The target is a DUF2834 domain-containing protein from Actinomycetota.

Target sequence: MTQTISSHARKRRRTLWVMTVVGFFVPTAMFGKFFKDNGFGKDSWKKFGEQAAGNLPAAAILADAGLTANAFITWAAWDAHQNKIRGWWVVYPATFGVGICFGAPLYLLMREYKLGDAAFLPREAG

Starting nanobody, numbered sequentially along the chain: EVQLAESGGGLVEPGGSLRLSCAASGRTFSIVYMGWGRQAPGKQRELVATIDDDGDKAYVDSVKGRFTISRDNAKNTVYLQMNSLKPEDTAVYYCNAKYDEEPYPYGNSWGQGTQVTVSS

Co-folded model of the target and the binder:
């Protein structure tokens, strides 16, 4: 079973799995703490948004994450169509529901499962 | 699941040529690419050449210009034409297919291998 993939591919899968798991649980735990303390109504959502953009350092980090998410998803859409990555659209709810720190490694993991070492072989022109 | 059968290996002198064949059977409609890997004694298996369903080919640098991969979709068969063989090409060559499998992730099949020996 494990002998069907290279050691390099196994290391890449392990790394991407760790990043995906951490990327899911860290922001989810932080959002969970916020909503446990504040409830789940629309006033809590409004408060969340106001705090996330409530000062210049926070707003800068939000802008950085948003711009990075846009760049990544744009590339991922092109890459997914070129490489025919099944189910790639999940990157949208993963990114905007949890965070780019989850959506990006998730897509890279899906891509790794399809391409593996083949992603690193030089393509022959024509 | 996809089953793979390799043939065409053997003993050849340096500079010689061999043509490997791999016939796929089973759920062949789900194959997304095919290729060849090789494993020399004491080394890990390495991917040598791939061809996807659009016919796009890729090769490891050590065989580029000497090996040619091709595919016959009607027969679900992939070929590896190996020219200008060197002693360092001595290995067991395995056919590989990656196929779409429910549920995610993709399935991966390897054949039982065919020995290629290049000796002076």
């Amino acid at each position: 079973m494990t002998q069907t993939i290279s050691s390099h591919a196994r290391k890449r899968r392990r790394t991407l799995w760790v990043m995906t798991v951490v990327g899911f649980f860290v922001p989810t735990a932080m959002f969970g703490k916020f909503f446990k303390d504040n409830g789940f109504g629309k006033d809590s959502w409004k408060k969340f948004g106001e705090q996330a953009a409530g000062n210049l350092p926070a707003a800068a980090i939000l802008a950085d994450a948003g711009l990075t998410a846009n760049a990544f998803i744009t590339w991922a859409a092109w890459d997914a169509h070129q490489n025919k990555i099944r189910g790639w659209w999940v990157v949208y709810p993963a990114t905007f529901g949890v965070g780019i720190c989850f959506g990006a490694p998730l897509y890279l993991l899906m891509r790794e499962y399809k391409l593996g070492d083949a992603a690193f072989l030089p393509r022959e022109a024509g | 699941e996809v089953q793979l059968a390799e043939s065409g290996g053997g003993l050849v002198e340096p500079g010689g040529s061999l043509r490997l064949s791999c016939a796929a059977s089973g759920r062949t409609f789900s194959i997304v690419y095919m290729g060849w890997g090789r494993q020399a004694p004491g080394k890990q298996r390495e991917l040598v050449a791939t061809i996807d369903d659009d016919g796009d080919k890729a090769y490891v640098d050590s065989v580029k210009g000497r090996f040619t991969i091709s595919r016959d979709n009607a027969k679900n068969t992939v070929y590896l034409q190996m020219n200008s063989l060197k002693p360092e090409d001595t290995a067991v060559y395995y056919c590989n297919a990656k196929y779409d499998e429910e549920p995610y992730p993709y399935g991966n099949s390897w054949g039982q291998g065919t020995q290629v020996t290049v000796s002076s």

All structures and binding outcomes here come from computed models of the complex, not from measurements.

The first candidate carries Y106->P in CDR3, and it is expected to be a much weaker binder than its parent, the starting design. Y106 rests against the target's Y113 and K114 and hydrogen-bonds to the backbone of target R86. Proline has neither the reach nor the hydroxyl to copy that arrangement, and the candidate cannot be placed reliably on the target. In this pose, the loop seems to depend on the tyrosine side chain.

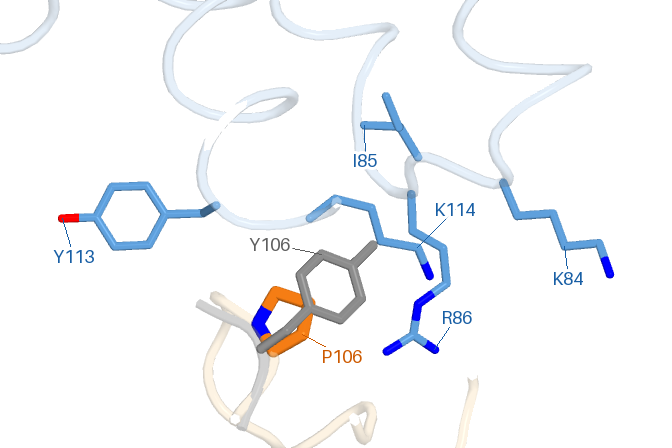
Y106->P, with the old side chain in gray, the new one in orange, and target residues K84, I85, R86, Y113 and K114 in blue. The close-ups each come from a single predicted structure, whose polar contacts are dashed; a bond that most other predictions lack is treated as absent in the text.

In CDR2, D54->L gives a predicted weaker binder. The aspartate forms a salt bridge with target K84, whereas the leucine version has no well-defined pose. Leucine is roughly similar in shape but uncharged, so the loss of a partner for the lysine is the likely cost.

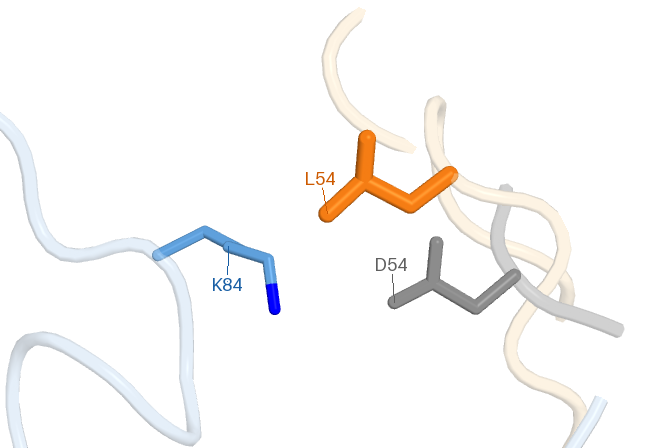
D54->L beside target K84.

With P103->E in CDR3, the expected result is a weaker binder. P103 has no consistent contact with the target, and the candidate's placement is uncertain, so contacts do not explain this outcome. Proline restricts the backbone, and it may help shape the loop for its neighbours.

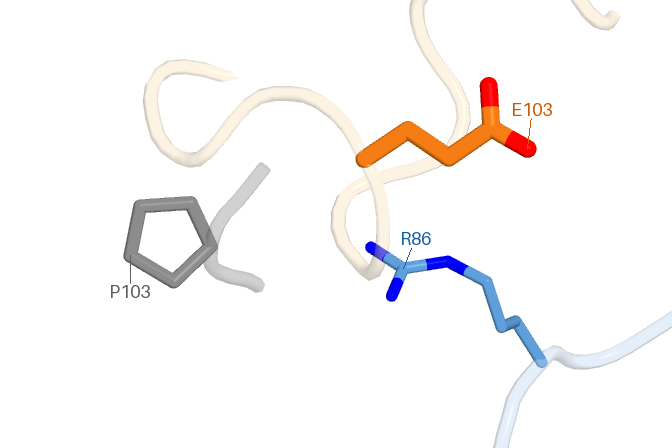
P103->E laid onto the parent's pose, with target R86.

The next candidate combines D52->N/D56->A in CDR2 and is predicted to bind more weakly. In the parent, D52 makes a salt bridge with target R123, while D56 only grazes that arginine. After the edits, no dependable pose emerges. Removing negative charge beside a basic residue is a plausible cause, although the effects of the two edits cannot be separated.

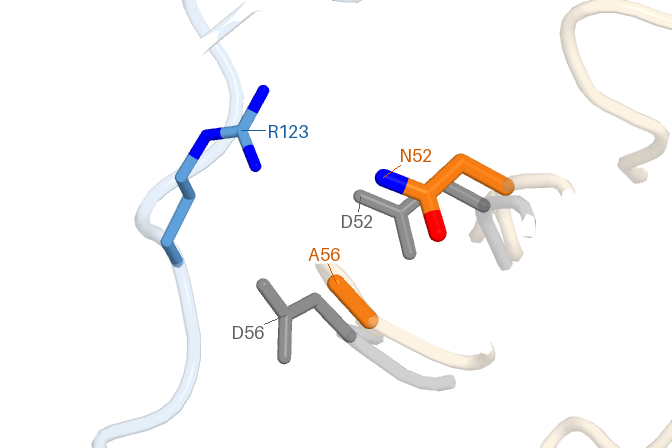
D52->N/D56->A near target R123.

A58->G/N108->D changes CDR2 and CDR3 together, and this candidate is expected to be a stronger binder. A58 sits against target L121 and R123, while G58 only skims the stretch from L121 to R123. N108 hydrogen-bonds to the backbone of target T4, while D108 just brushes target I5. Binder E101 also loses its backbone hydrogen bond to target R86.

The gains lie elsewhere. Binder T50 now meets target L121 and hydrogen-bonds to R123, and the backbone of binder D56 bonds to the same arginine. Removing the alanine methyl may let CDR2 settle differently against the target, but neither edit can be credited alone. Both are carried forward in the new parent.

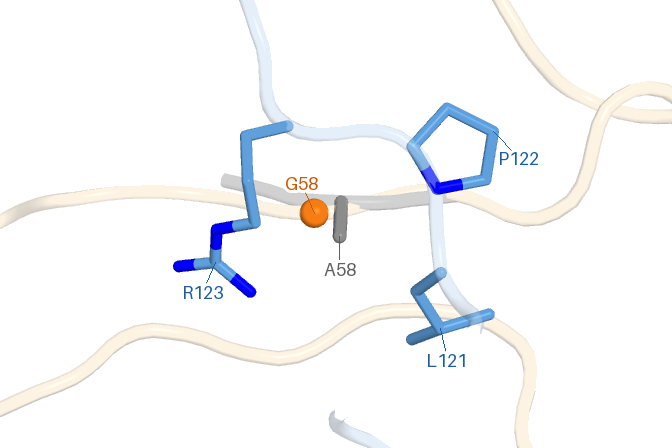
A58->G with target L121, P122 and R123.

P105->Q, in CDR3, leaves predicted binding about the same. The proline lies against target Y113, whereas glutamine finds no lasting partner, and the neighbouring binder Y106 loses its hydrogen bond to the backbone of target R86. The contacts do not show why these losses cost so little. The parent keeps P105.

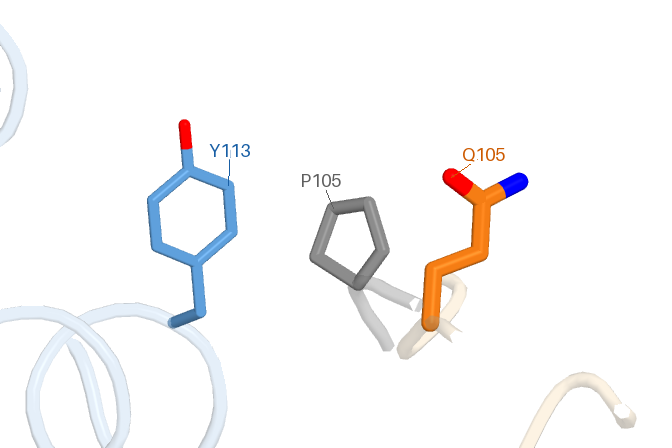
P105->Q beside target Y113.

Editing adjacent CDR2 residues with K57->G/G58->Y yields a candidate expected to be a far weaker binder. K57 leans on target E124, and their backbones share a hydrogen bond, while G58 lightly touches target L121, P122 and R123. The edited nanobody has no convincing placement. Glycine can still make backbone bonds, but it may loosen this segment, and a tyrosine may be too large for the space at position 58. Either edit, or both, could be responsible.

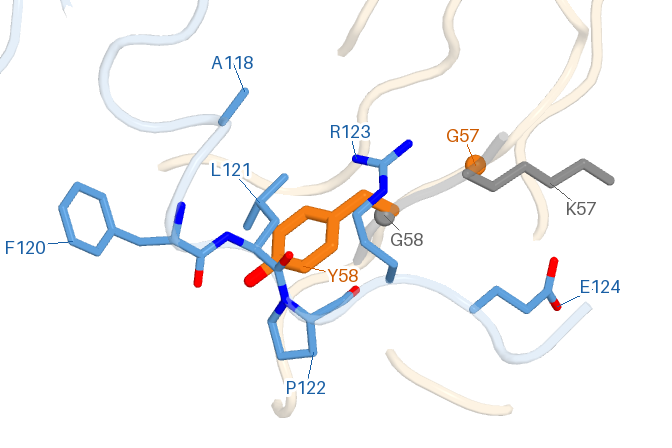
K57->G/G58->Y laid onto the parent's pose, with target A118 and F120 through E124.

Next comes K98->Y in CDR3, which is predicted to make a stronger binder. The lysine hydrogen-bonds to the backbone of target Y113 and contacts K114, but it also holds a positive charge close to target R13. Tyrosine keeps the backbone bond, adds a hydrogen bond to R13, and fits against target Y113, L115 and G116. The likely benefit is that a repulsive pairing becomes a favourable one.

The pose shifts as well. Binder Y33 gains a hydrogen bond to the backbone of target A118, and at target K84, binder D52 forms a salt bridge while D54 packs closely. Binder D100 and Y106 give up their bonds to target R86, and Y106 also leaves target K114. This candidate becomes the parent.

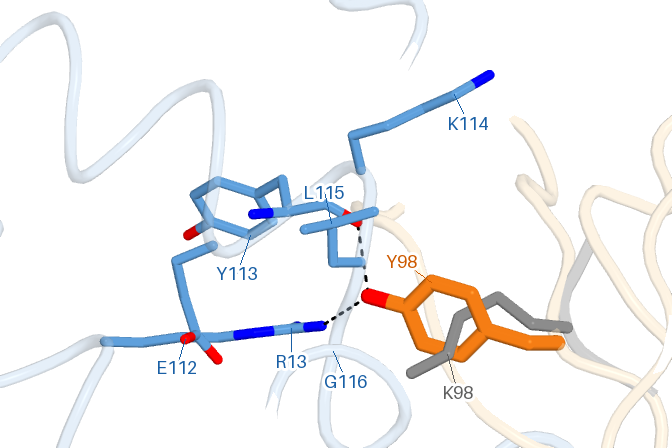
K98->Y, with the old binder laid onto the new pose, near target R13 and E112 through G116.

K57->T/Y98->K pairs a CDR2 edit with a return to lysine in CDR3, and a much weaker binder is expected. The parent joins K57 to target E124 through their backbones and uses Y98 to engage target R13, Y113, L115 and G116. The candidate's pose is unresolved. Renewed repulsion from R13 probably contributes, but earlier designs do find a pose with K98, so the threonine may add a penalty of its own.

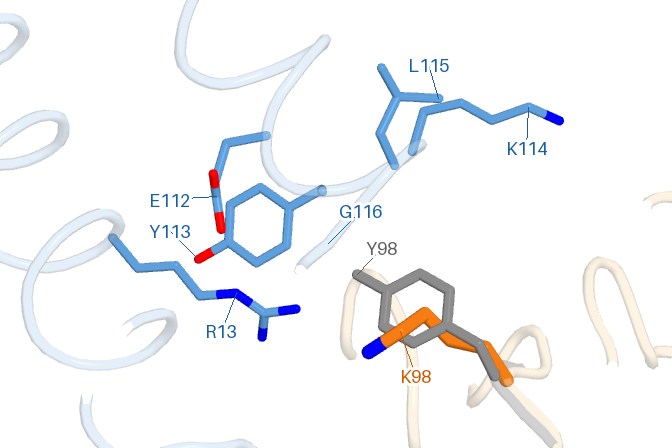
Y98->K laid onto the parent's pose, with target R13 and E112 through G116.

The CDR2 edit D56->Y makes for a far weaker binder in the prediction. In the current parent, D56 has a salt bridge with target K84 and a backbone hydrogen bond to target R123. Tyrosine instead hydrogen-bonds to target Q82 and lies against R123. Binder D52 switches its salt bridge from K84 to R123, and binder T50 loses its bond to R123. The new contacts apparently cannot make up for dismantling much of the acidic cluster around K84.

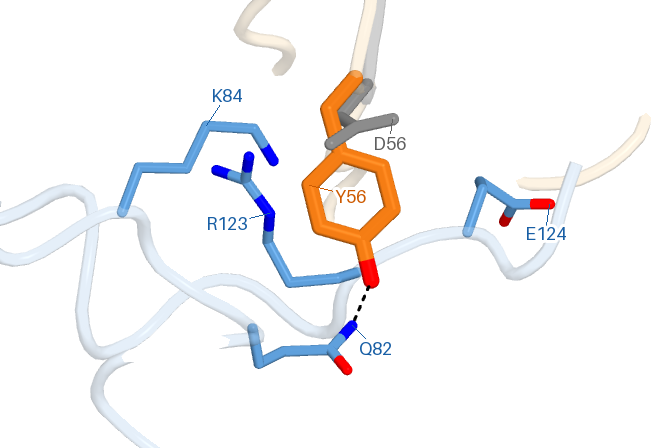
D56->Y among target Q82, K84, R123 and E124.

Y106->P is now made in the current parent, and the candidate is expected to be a stronger binder. Tyrosine and proline both contact target Y113 and hydrogen-bond through their backbone to target R13. Elsewhere, binder Y99 loses its contacts with target Q3, and binder D108 loses a backbone bond to target T4, so the contacts alone do not account for the gain.

The same edit is strongly unfavourable in the starting design, where Y106 also engages target R86 and K114. Those interactions are already gone in the shifted pose, so proline may now stiffen the loop at little cost. An edit's effect depends on the design that receives it. P106 is carried forward.

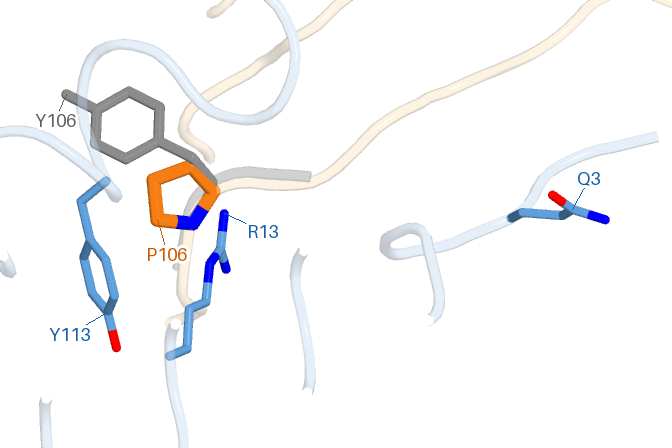
Y106->P with target Q3, R13 and Y113.

In CDR1, Y33->L is predicted to weaken binding greatly. Y33 hydrogen-bonds to the backbone of target L115 and A118 and also rests on A118. With leucine, no reliable complex is found. Leucine preserves hydrophobic character but has no side-chain hydrogen bonding, which suggests that this site needs the hydroxyl, the ring that positions it, or both.

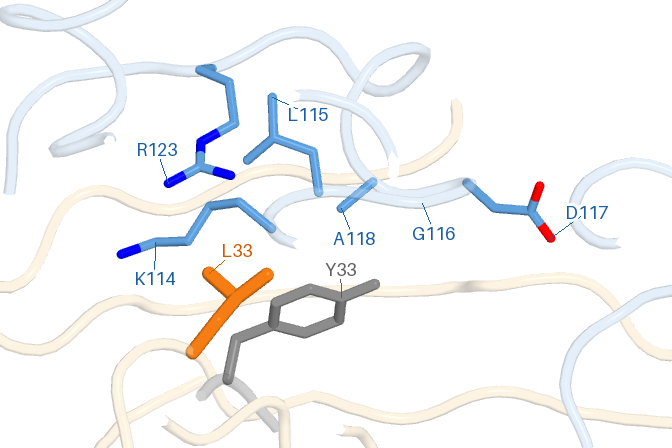
Y33->L with target K114 through A118 and R123.

A candidate carrying P106->Q in CDR3 is expected to be a much weaker binder. P106 sits against target Y113 with its backbone bonded to target R13, while the glutamine version has no settled pose. Glutamine could offer the same backbone carbonyl, so the loss more likely reflects shape. Both proline and tyrosine present a ring to Y113, and a flexible polar chain may be a poor substitute.

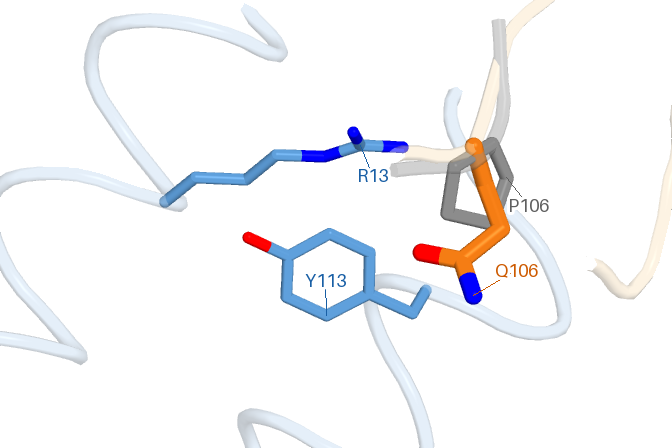
P106->Q near target R13 and Y113.

For Y98->V, also in CDR3, the prediction is a far weaker binder. Y98 hydrogen-bonds to target R13 and the backbone of Y113 and lies against target G116. The valine candidate cannot be positioned with confidence. A short, nonpolar side chain presumably leaves space unfilled and those polar groups without their partner.

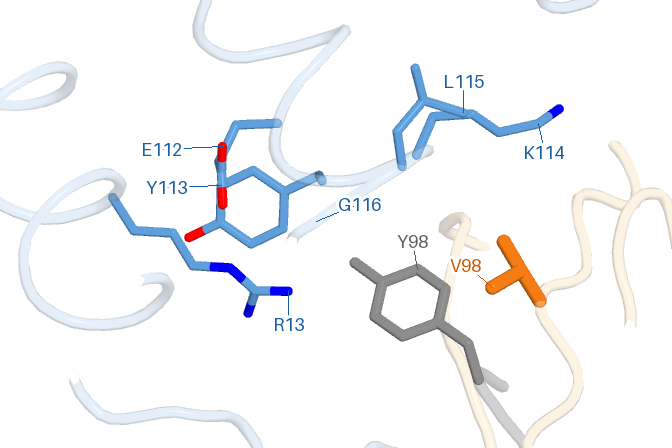
Y98->V with target R13 and E112 through G116.

V32->I adds a methylene group in CDR1, and the result is expected to be a stronger binder. Both residues pack against target K114, and isoleucine may cover the hydrocarbon part of that lysine more fully. Binder Y99 also regains its backbone hydrogen bond and packing with target Q3, so part of the benefit may be indirect. I32 joins the parent.

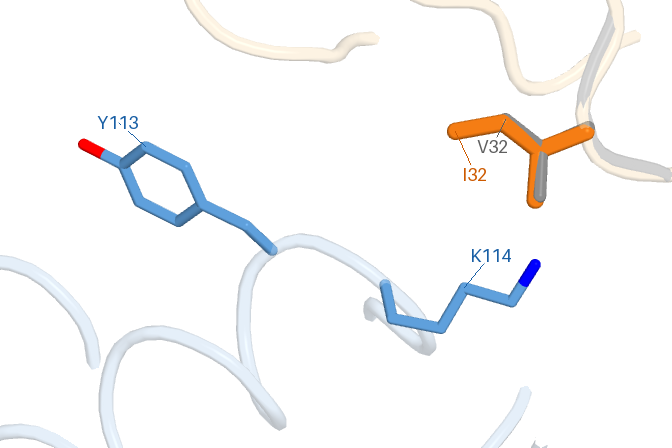
V32->I beside target Y113 and K114.

Y98->F removes a hydroxyl from CDR3 and gives a predicted much weaker binder. The parent's tyrosine bonds to target R13 and the Y113 backbone while touching G116, and the phenylalanine version lacks a trustworthy pose. Because the ring is retained, this comparison is more telling than the valine edit. It points to the hydroxyl's hydrogen bonds as something aromatic bulk cannot replace.

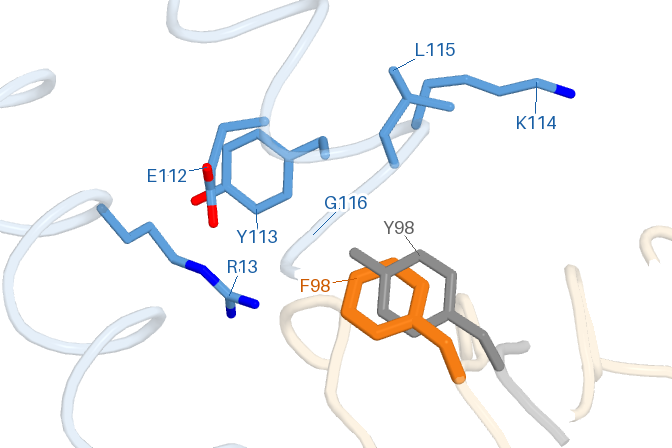
Y98->F with target R13 and E112 through G116.

With D54->G/G107->P, in CDR2 and CDR3 respectively, the candidate is expected to be a far weaker binder. D54 packs against target K84 and forms a salt bridge with it, while G107 makes glancing contact with target Q3, T4 and I5. The models give no clear placement after the edits. Losing the acid probably hurts, as it appears to with D54->L, and proline may force an unsuitable bend at position 107, but their shares are unknown.

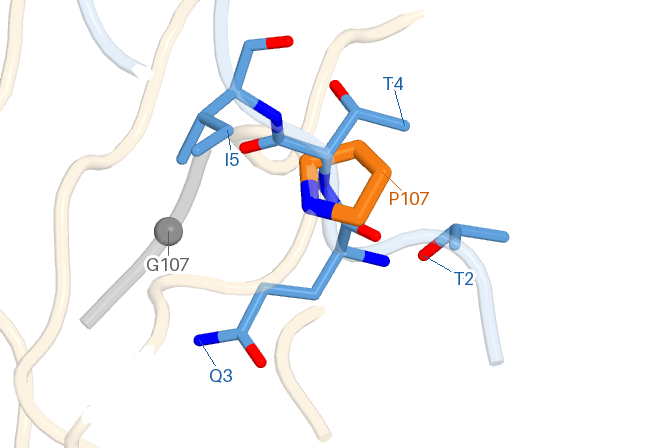
G107->P laid onto the parent's pose, with target T2, Q3, T4 and I5.

The best design overall carries V32->I/A58->G/K98->Y/Y106->P/N108->D. It is expected to be a much stronger binder than the starting nanobody, and its interface is modelled with moderate confidence.

Final sequence: EVQLAESGGGLVEPGGSLRLSCAASGRTFSIIYMGWGRQAPGKQRELVATIDDDGDKGYVDSVKGRFTISRDNAKNTVYLQMNSLKPEDTAVYYCNAYYDEEPYPPGDSWGQGTQVTVSS

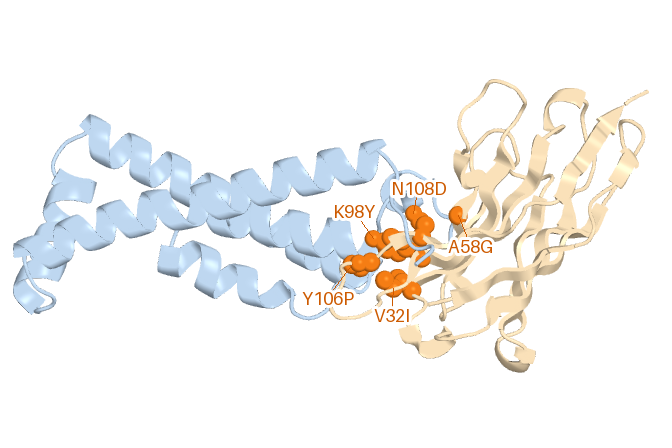
The whole final complex, with the target in pale blue, the binder in pale orange, and side chains that differ from the start as orange spheres.

Against this target, the predictions favor tyrosines at binder positions 33 and 98, where they hydrogen-bond to the target backbone between Y113 and A118, with Y98 also engaging target R13. They favor aspartates at 52, 54 and 56 around target K84, and isoleucine over valine at 32 against target K114. Proline at 106 suits target Y113 in the pose adopted with Y98, while position 105 tolerates glutamine in the earlier pose. Binder K57 and Y59 pair backbone to backbone with target E124 and P122, and a small residue between them appears preferable, although G58, like D108, is supported only by combined edits.

The predictions argue against a positive charge facing target R13, against removing acids near target K84, and against purely hydrophobic side chains at 33 or 98. Glutamine at 106 is also disfavoured. Replacing K57, adding bulk at 58 and putting proline at 107 all deserve caution, though each is tested only alongside another edit.